Interviewer: The target is mycothiol acetyltransferase from Rhodobacterales: MSILNLAGPDDINRVLPMIASYHAHAGIQTTEQQRRDALTALYGEDIQAAIWLIGPARAPVGYIAVSFGFSIELGGRDAFIDEFFIRDAVRGRGMGSQALHLILPMLKQMGIKAVHMEVDHQNTAAAKLYERAGFRARSQNYLMTRTM

The starting antibody Fv, numbered sequentially along each chain, is: VH: DVQLQESGPSLVKPSQTLSLTCSVTGDSITSGSWSWIRKFPGNRLEYMGYVNFIGQIFYNPSLKSRISITRDTSKNQYYLDLNSVTTEDTATYYCANGKRQYWGQGTLVTVSA VL: DIVLTQSPATLSVTPGNSVSLSCRASQSVLDYLHWYQQKSHESPRLLIKYVSTLLSGIPSRFSGSGSGTDFTLSINSVETEDFGMYFCQQNYGASTTFGGGTKLEIK

In silico complex, binder last:
Amino acid sequence: MSILNLAGPDDINRVLPMIASYHAHAGIQTTEQQRRDALTALYGEDIQAAIWLIGPARAPVGYIAVSFGFSIELGGRDAFIDEFFIRDAVRGRGMGSQALHLILPMLKQMGIKAVHMEVDHQNTAAAKLYERAGFRARSQNYLMTRTM
Amino acid sequence: DVQLQESGPSLVKPSQTLSLTCSVTGDSITSGSWSWIRKFPGNRLEYMGYVNFIGQIFYNPSLKSRISITRDTSKNQYYLDLNSVTTEDTATYYCANGKRQYWGQGTLVTVSA
Amino acid sequence: DIVLTQSPATLSVTPGNSVSLSCRASQSVLDYLHWYQQKSHESPRLLIKYVSTLLSGIPSRFSGSGSGTDFTLSINSVETEDFGMYFCQQNYGASTTFGGGTKLEIK
Repeated sequence: MSILNLAGPDDINRVLPMIASYHAHAGIQTTEQQRRDALTALYGEDIQAAIWLIGPARAPVGYIAVSFGFSIELGGRDAFIDEFFIRDAVRGRGMGSQALHLILPMLKQMGIKAVHMEVDHQNTAAAKLYERAGFRARSQNYLMTRTM
Repeated sequence: DVQLQESGPSLVKPSQTLSLTCSVTGDSITSGSWSWIRKFPGNRLEYMGYVNFIGQIFYNPSLKSRISITRDTSKNQYYLDLNSVTTEDTATYYCANGKRQYWGQGTLVTVSA
Repeated sequence: DIVLTQSPATLSVTPGNSVSLSCRASQSVLDYLHWYQQKSHESPRLLIKYVSTLLSGIPSRFSGSGSGTDFTLSINSVETEDFGMYFCQQNYGASTTFGGGTKLEIK
């Protein structure tokens, strides 16, 4: 399974540039220190989150960040794909589809009952990728956030 | 209620491997993180390592060459192996959940010739 | 490794008086700092998580404050049941460490 590799704390410096690129392209305003602090904190023992690297382990071309929770509706643990990124140079080569086809069965084997994500309304290519992977839009809903 | 119980030998000879078991009841070990902590004579606590909810294992760097933590999800148990022990490894060994609200009672392991 | 330095090493107090225990980190741990009590022949007991959040069942005379590198555990009107060891612990990232402890003893 050489295309997905679970990232550890030793991988932080490999992941940080990709996170910066994703945030810049997505219009997410974060500083390098904010990203480093978050990624460092992610590996605390109480934190139920994980990052997989996409592509060669020593030269990854993307990442998937997943947070884990619980759904009363589904009666079990669920997962949220928080960030999903492929470098521009290799985008469009099916690596996004390959990553999803590998990670979704892994999550199912962990007992995860549902996987969620957000898709930008204008990003129809990403929406189609996710629909082909079995995601269905909940078109009557949208995400509301309150910063605390 | 979650309960943790350490088990294993109370006396280990120098150069041998210290092996302990933590048995967990009241929760699945795949739902959270599980750790080993020891308390030395003189009341110093040392965090030894943990296994997280997806099975990744993290060790205290000072122990990395000698420590192994494993788990058996079918028995709902996790384990500590500490190789090449010396008298300086004499301590009370605790298992605890990742939120550290639940601890085992601790087991004193003495390393002595 | 992030080193947590607790001071004083020993604190003698008459019941009814108030005390403050210090924990200083060698680098910022943000708010990932927790406090434990350990009495003789007992397992450690988590008192305060994330600097200032008291766990259920912990008396309100305990409080925590600080941020970054400097943290304080305060006990107002110490009771005889409060004597024992107190530890700070950080879990900022994969490297989890404890402080050296403060022994709270009767004067």

Designer: All structures and binding effects here are computed and would need experimental confirmation.

Interviewer: With H: and L: marking the antibody's heavy and light chains, and target residues unprefixed, how well does it bind after H:Phe53→Asp/H:Gly98→Ser/L:Ala94→Gln?

Designer: Far less well, the predictions say, with no reliable pose. H:Phe53 originally rests against Gln48, Ala49 and Phe68, and L:Ala94 against Pro9. Polar replacements may suit these largely nonpolar contacts poorly.

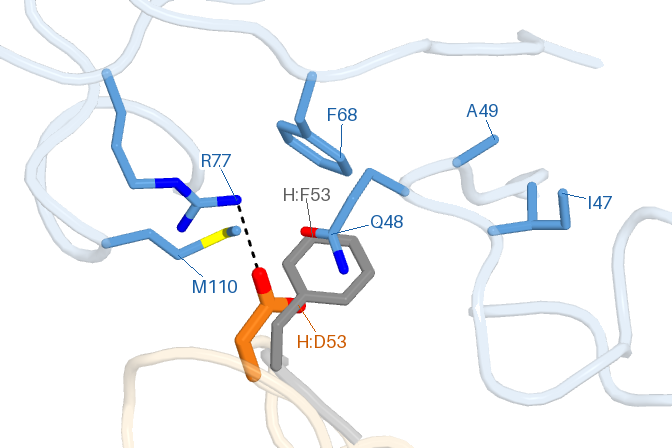
H:Phe53→Asp near Gln48, Ala49 and Phe68, with the old side chain gray, the new one orange and target residues blue. These views use one predicted model apiece and draw its polar contacts as dashes; the discussion ignores those that don't recur across predictions.

Interviewer: Is H:Gly32→Val a stronger or weaker candidate?

Designer: Neither; it is predicted to be equivalent. Both residues only graze Gln48, and a new backbone hydrogen bond from H:Thr30 to Arg77 brings no clear benefit. The starting design stays.

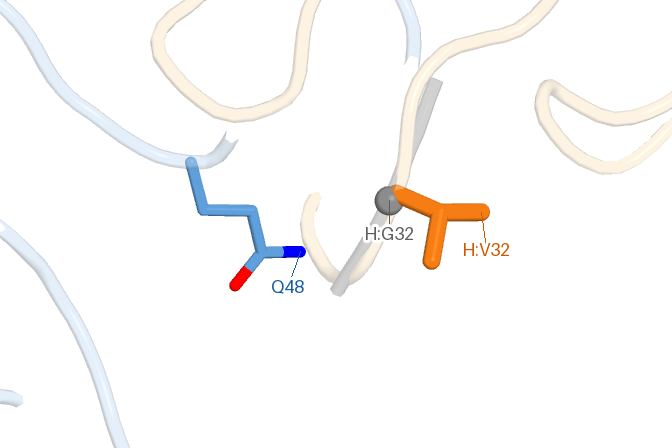
H:Gly32→Val beside Gln48.

Interviewer: Would H:Thr30→Asp/H:Ser33→Val/L:Gly93→Arg hurt its grip?

Designer: Yes, severely in the model, which finds no dependable pose. Valine lacks the hydroxyl of H:Ser33, a residue that hydrogen-bonds to the Glu45 backbone. Arginine may also crowd Thr40, Tyr43 and Gly44.

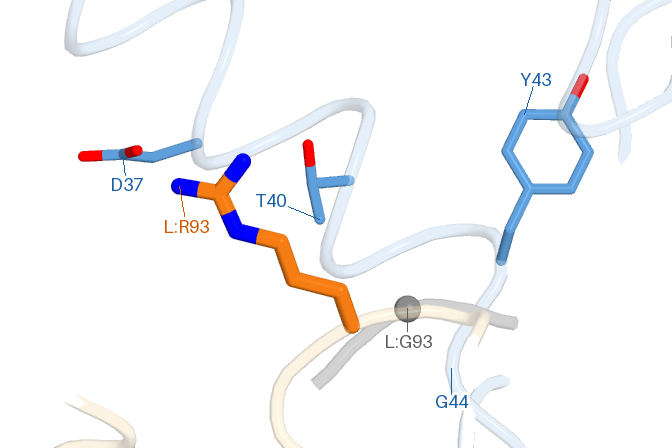
L:Gly93→Arg near Asp37, Thr40, Tyr43 and Gly44.

Interviewer: Verdict on H:Ser35→Leu/H:Phe58→Tyr/L:Asn91→Lys?

Designer: Predicted to be detrimental. Leucine gains contact with Glu45, and lysine forms salt bridges with Glu45 and Asp46. But H:Tyr58 only brushes Pro9, where phenylalanine packed against Pro9 and Tyr43, and H:Gln56 loses its packing on Leu6. Those losses may outweigh the new charge pairs.

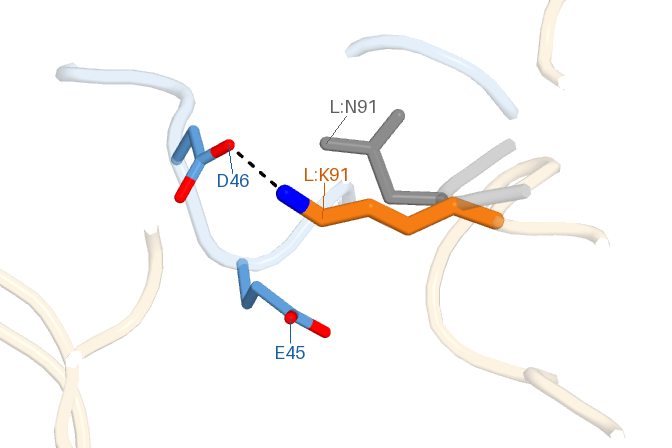
L:Asn91→Lys beside Glu45 and Asp46.

Interviewer: Would swapping in H:Arg100→Asn be an upgrade?

Designer: More of a predicted wash. A hydrogen bond replaces the salt bridge to Glu45, suggesting that a neutral polar partner suffices. It isn't carried forward.

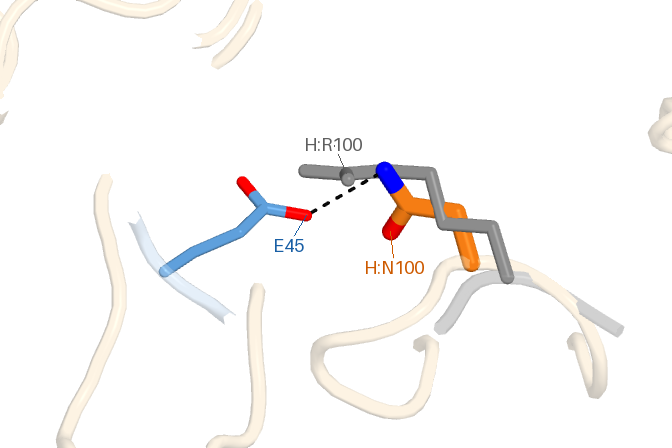
H:Arg100→Asn beside Glu45.

Interviewer: How does it bind after H:Ser31→Arg/L:Tyr92→Thr/L:Gly93→Ser?

Designer: Probably far less well; the model cannot place it reliably. H:Ser31 bonds to Gln48 through its backbone, while L:Tyr92 bonds to Asp37 and lies against Thr40. Threonine may be too short for that helix, though any of the mutations could be responsible.

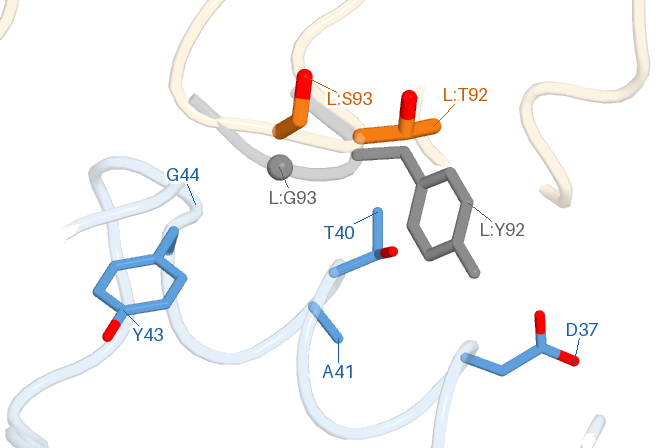
L:Tyr92→Thr/L:Gly93→Ser near Asp37, Thr40, Ala41, Tyr43 and Gly44.

Interviewer: Does L:Tyr92→Phe make a stronger or weaker candidate?

Designer: Stronger, by prediction. Removing the hydroxyl gives up the hydrogen bond to Asp37, but the ring now packs against Asp37, Thr40 and Ala41, and L:Asn91 gains contact with Glu45. Close packing seems worth more here than that bond. This becomes the best design so far.

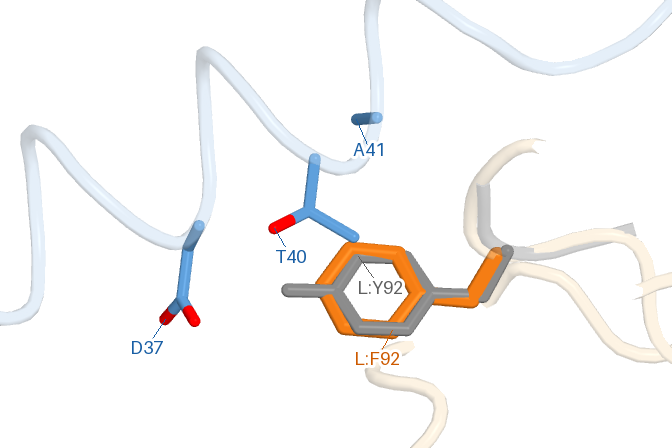
L:Tyr92→Phe beside Asp37, Thr40 and Ala41.

Interviewer: Would H:Gly98→Asp/L:Tyr50→Asn/L:Gly93→Leu loosen that design's grip?

Designer: Yes, binding is expected to weaken greatly, and no convincing pose emerges. Aspartate brings negative charge near Glu45 and Asp46, which could repel it. The round also replaces L:Tyr50, a hydrogen-bond partner of Asp46, and adds bulk at L:93.

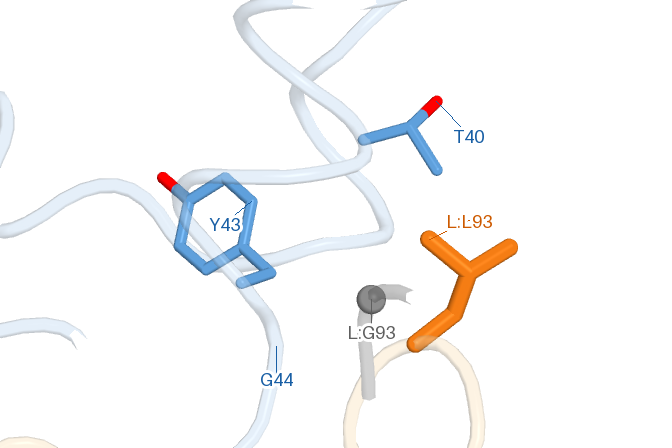
L:Gly93→Leu near Thr40, Tyr43 and Gly44.

Interviewer: Your verdict on H:Tyr50→Phe/H:Gly98→Ala/L:Phe92→Thr?

Designer: Detrimental, as modelled. Alanine gains contact with Glu45, but H:Phe50 cannot make tyrosine's hydrogen bond to the Tyr43 backbone. L:Thr92 merely skims Thr40, where the ring covered three helix residues. Either loss could matter.

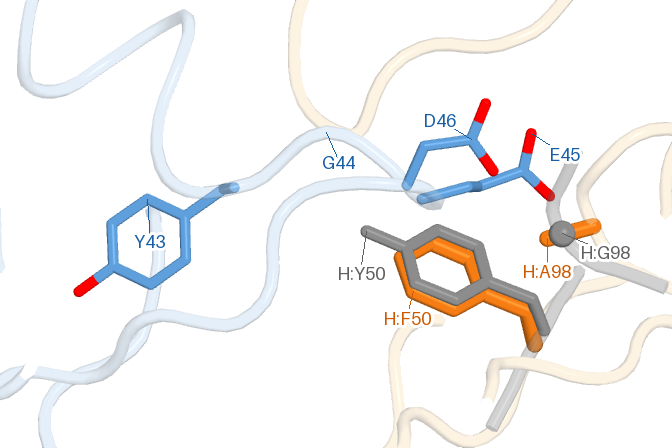
H:Tyr50→Phe/H:Gly98→Ala near Tyr43, Gly44, Glu45 and Asp46.

Interviewer: Suppose someone swaps in H:Ser33→Ile/H:Phe58→Tyr/H:Arg100→Ile. An upgrade?

Designer: No, a predicted downgrade. H:Ile33 trades serine's Glu45 contacts for a backbone bond to Asp46, H:Ile100 loses the salt bridge, and H:Tyr58 keeps Pro9 but not Tyr43. Stripping Glu45 of two polar partners plausibly contributes.

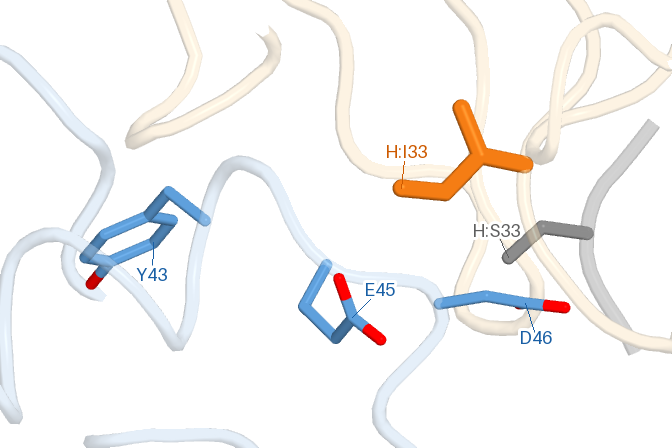
H:Ser33→Ile near Tyr43, Glu45 and Asp46.

Interviewer: How well does it bind with L:Gly93→His?

Designer: Probably less well than the best design so far. Glycine lightly touches Thr40, Ala41, Tyr43 and Gly44. Histidine packs on Thr40, but H:Ser33 and L:Asn91 lose their packing on Glu45, and L:Tyr50 its bond to Asp46. A side chain here may shift the fit, consistent with the earlier arginine, serine and leucine variants.

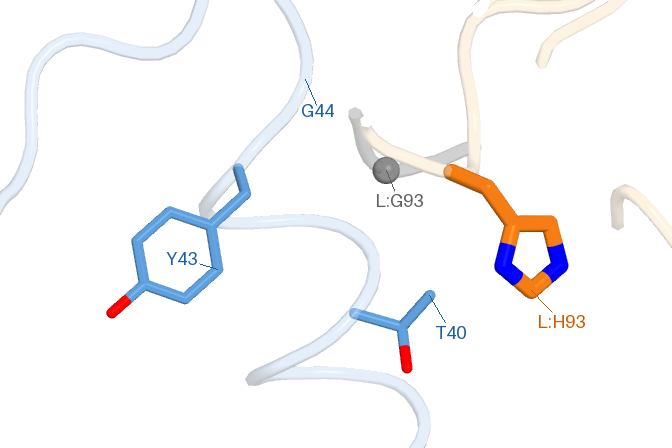
L:Gly93→His near Thr40, Tyr43 and Gly44.

Interviewer: Is H:Ser33→Tyr/H:Arg100→Asn/L:Ala94→Ile stronger or weaker?

Designer: Much weaker in the prediction, with no trustworthy pose. H:Arg100→Asn alone was neutral earlier, so suspicion falls on the larger side chains at H:33, against Glu45, and L:94, against Pro9.

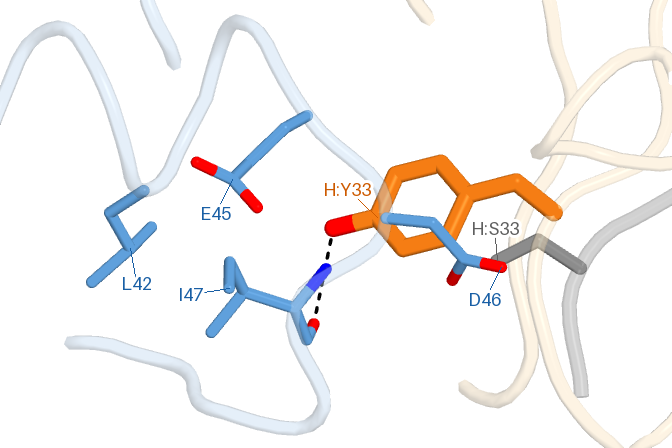
H:Ser33→Tyr near Leu42, Glu45, Asp46 and Ile47.

Interviewer: Would H:Gly98→Asn/L:Tyr32→Met/L:Asn91→Thr hurt the grip?

Designer: Yes, the predicted loss is large, and the pose is uncertain. The mutations remove a ring lying on Ala41, alter a Glu45 contact and enlarge a glycine beside Glu45 and Asp46. Their effects can't be separated.

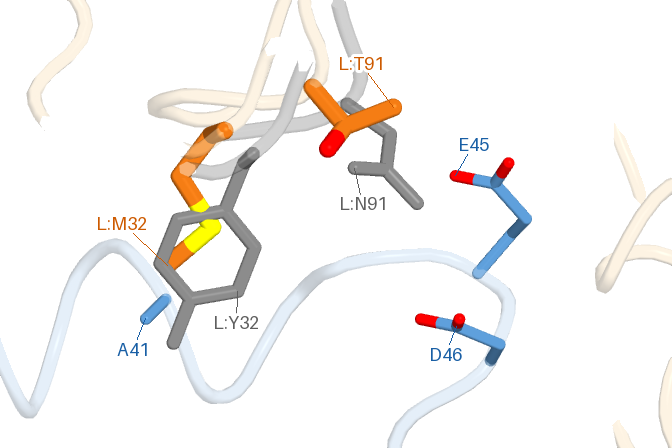
L:Asn91→Thr/L:Tyr32→Met near Ala41, Glu45 and Asp46, with the variant laid onto the earlier design's pose.

Interviewer: And the verdict on H:Ile54→Leu/L:Leu33→Phe/L:Asn91→Ser?

Designer: Predicted to be beneficial, so all three carry forward. H:Leu54 keeps isoleucine's hydrophobic contacts with Leu6 and Met110, and L:33 has no steady target contact either way. L:Ser91 leaves Glu45 and just grazes Gly44. H:Lys99 gains packing on Asp46, while L:Thr96 loses its bond to Glu45. These contacts don't clearly explain the gain.

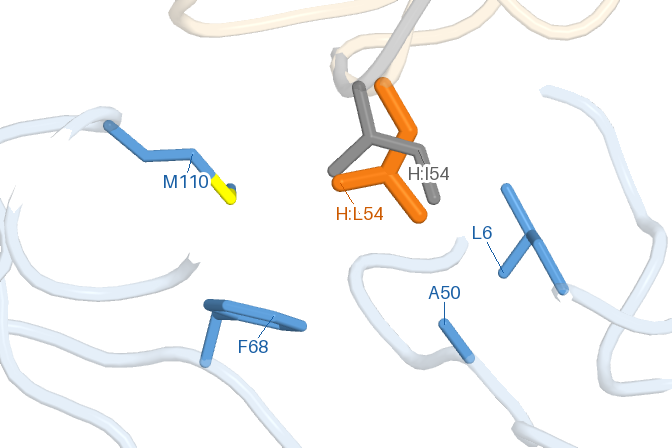
H:Ile54→Leu near Leu6, Ala50, Phe68 and Met110.

Interviewer: Would H:Ser33→Phe/L:Tyr50→Phe/L:Phe92→Leu be an upgrade on that?

Designer: No, a large predicted downgrade. H:Phe33 packs on Glu45 and Asp46 but forfeits serine's hydrogen bond. L:Phe50 loses a faint Asp46 contact, and L:Leu92 keeps Thr40 and Ala41 but not Asp37. H:Ser31 also loses its bond to Gln48, perhaps because the bulky ring nearby displaces its loop.

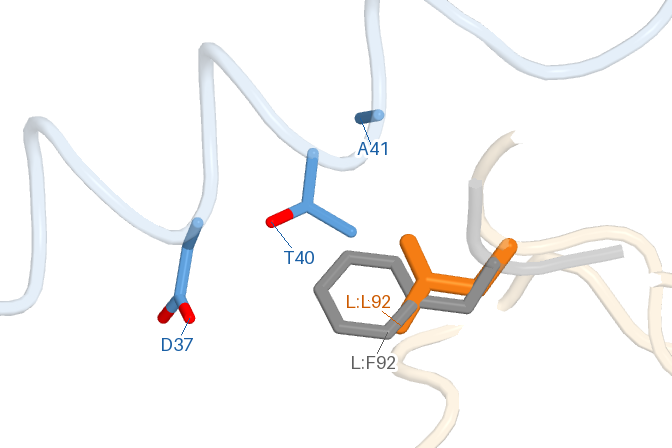
L:Phe92→Leu beside Asp37, Thr40 and Ala41.

Interviewer: Which design is best overall?

Designer: The one carrying H:Ile54→Leu/L:Leu33→Phe/L:Asn91→Ser/L:Tyr92→Phe. It is predicted to bind far better than the start, with moderate confidence in its interface: VH: DVQLQESGPSLVKPSQTLSLTCSVTGDSITSGSWSWIRKFPGNRLEYMGYVNFLGQIFYNPSLKSRISITRDTSKNQYYLDLNSVTTEDTATYYCANGKRQYWGQGTLVTVSA VL: DIVLTQSPATLSVTPGNSVSLSCRASQSVLDYFHWYQQKSHESPRLLIKYVSTLLSGIPSRFSGSGSGTDFTLSINSVETEDFGMYFCQQSFGASTTFGGGTKLEIK

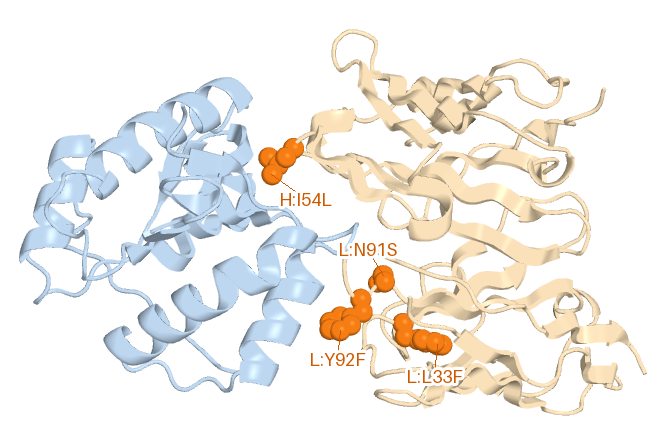
The whole final complex, target pale blue and binder pale orange, with side chains that differ from the start as orange spheres.

Interviewer: What does this target want from a binder?

Designer: The predictions favor polar partners around Glu45: H:Ser33, H:Ser35, H:Tyr47 and arginine or asparagine at H:100, with H:Tyr50 bonding to the neighboring Tyr43 backbone. Around that center they favor nonpolar packing: L:Phe92 on Asp37, Thr40 and Ala41, H:Phe53 on Gln48, Ala49 and Phe68, H:Leu54 on Leu6 and Met110, and H:Phe58 on Pro9 and Tyr43.

They argue against adding a side chain at L:Gly93. They also disfavor enlarging H:Ser33, H:Gly98 or L:Ala94, putting tyrosine at H:58, or losing the ring at L:92, though that evidence comes only from combined mutations.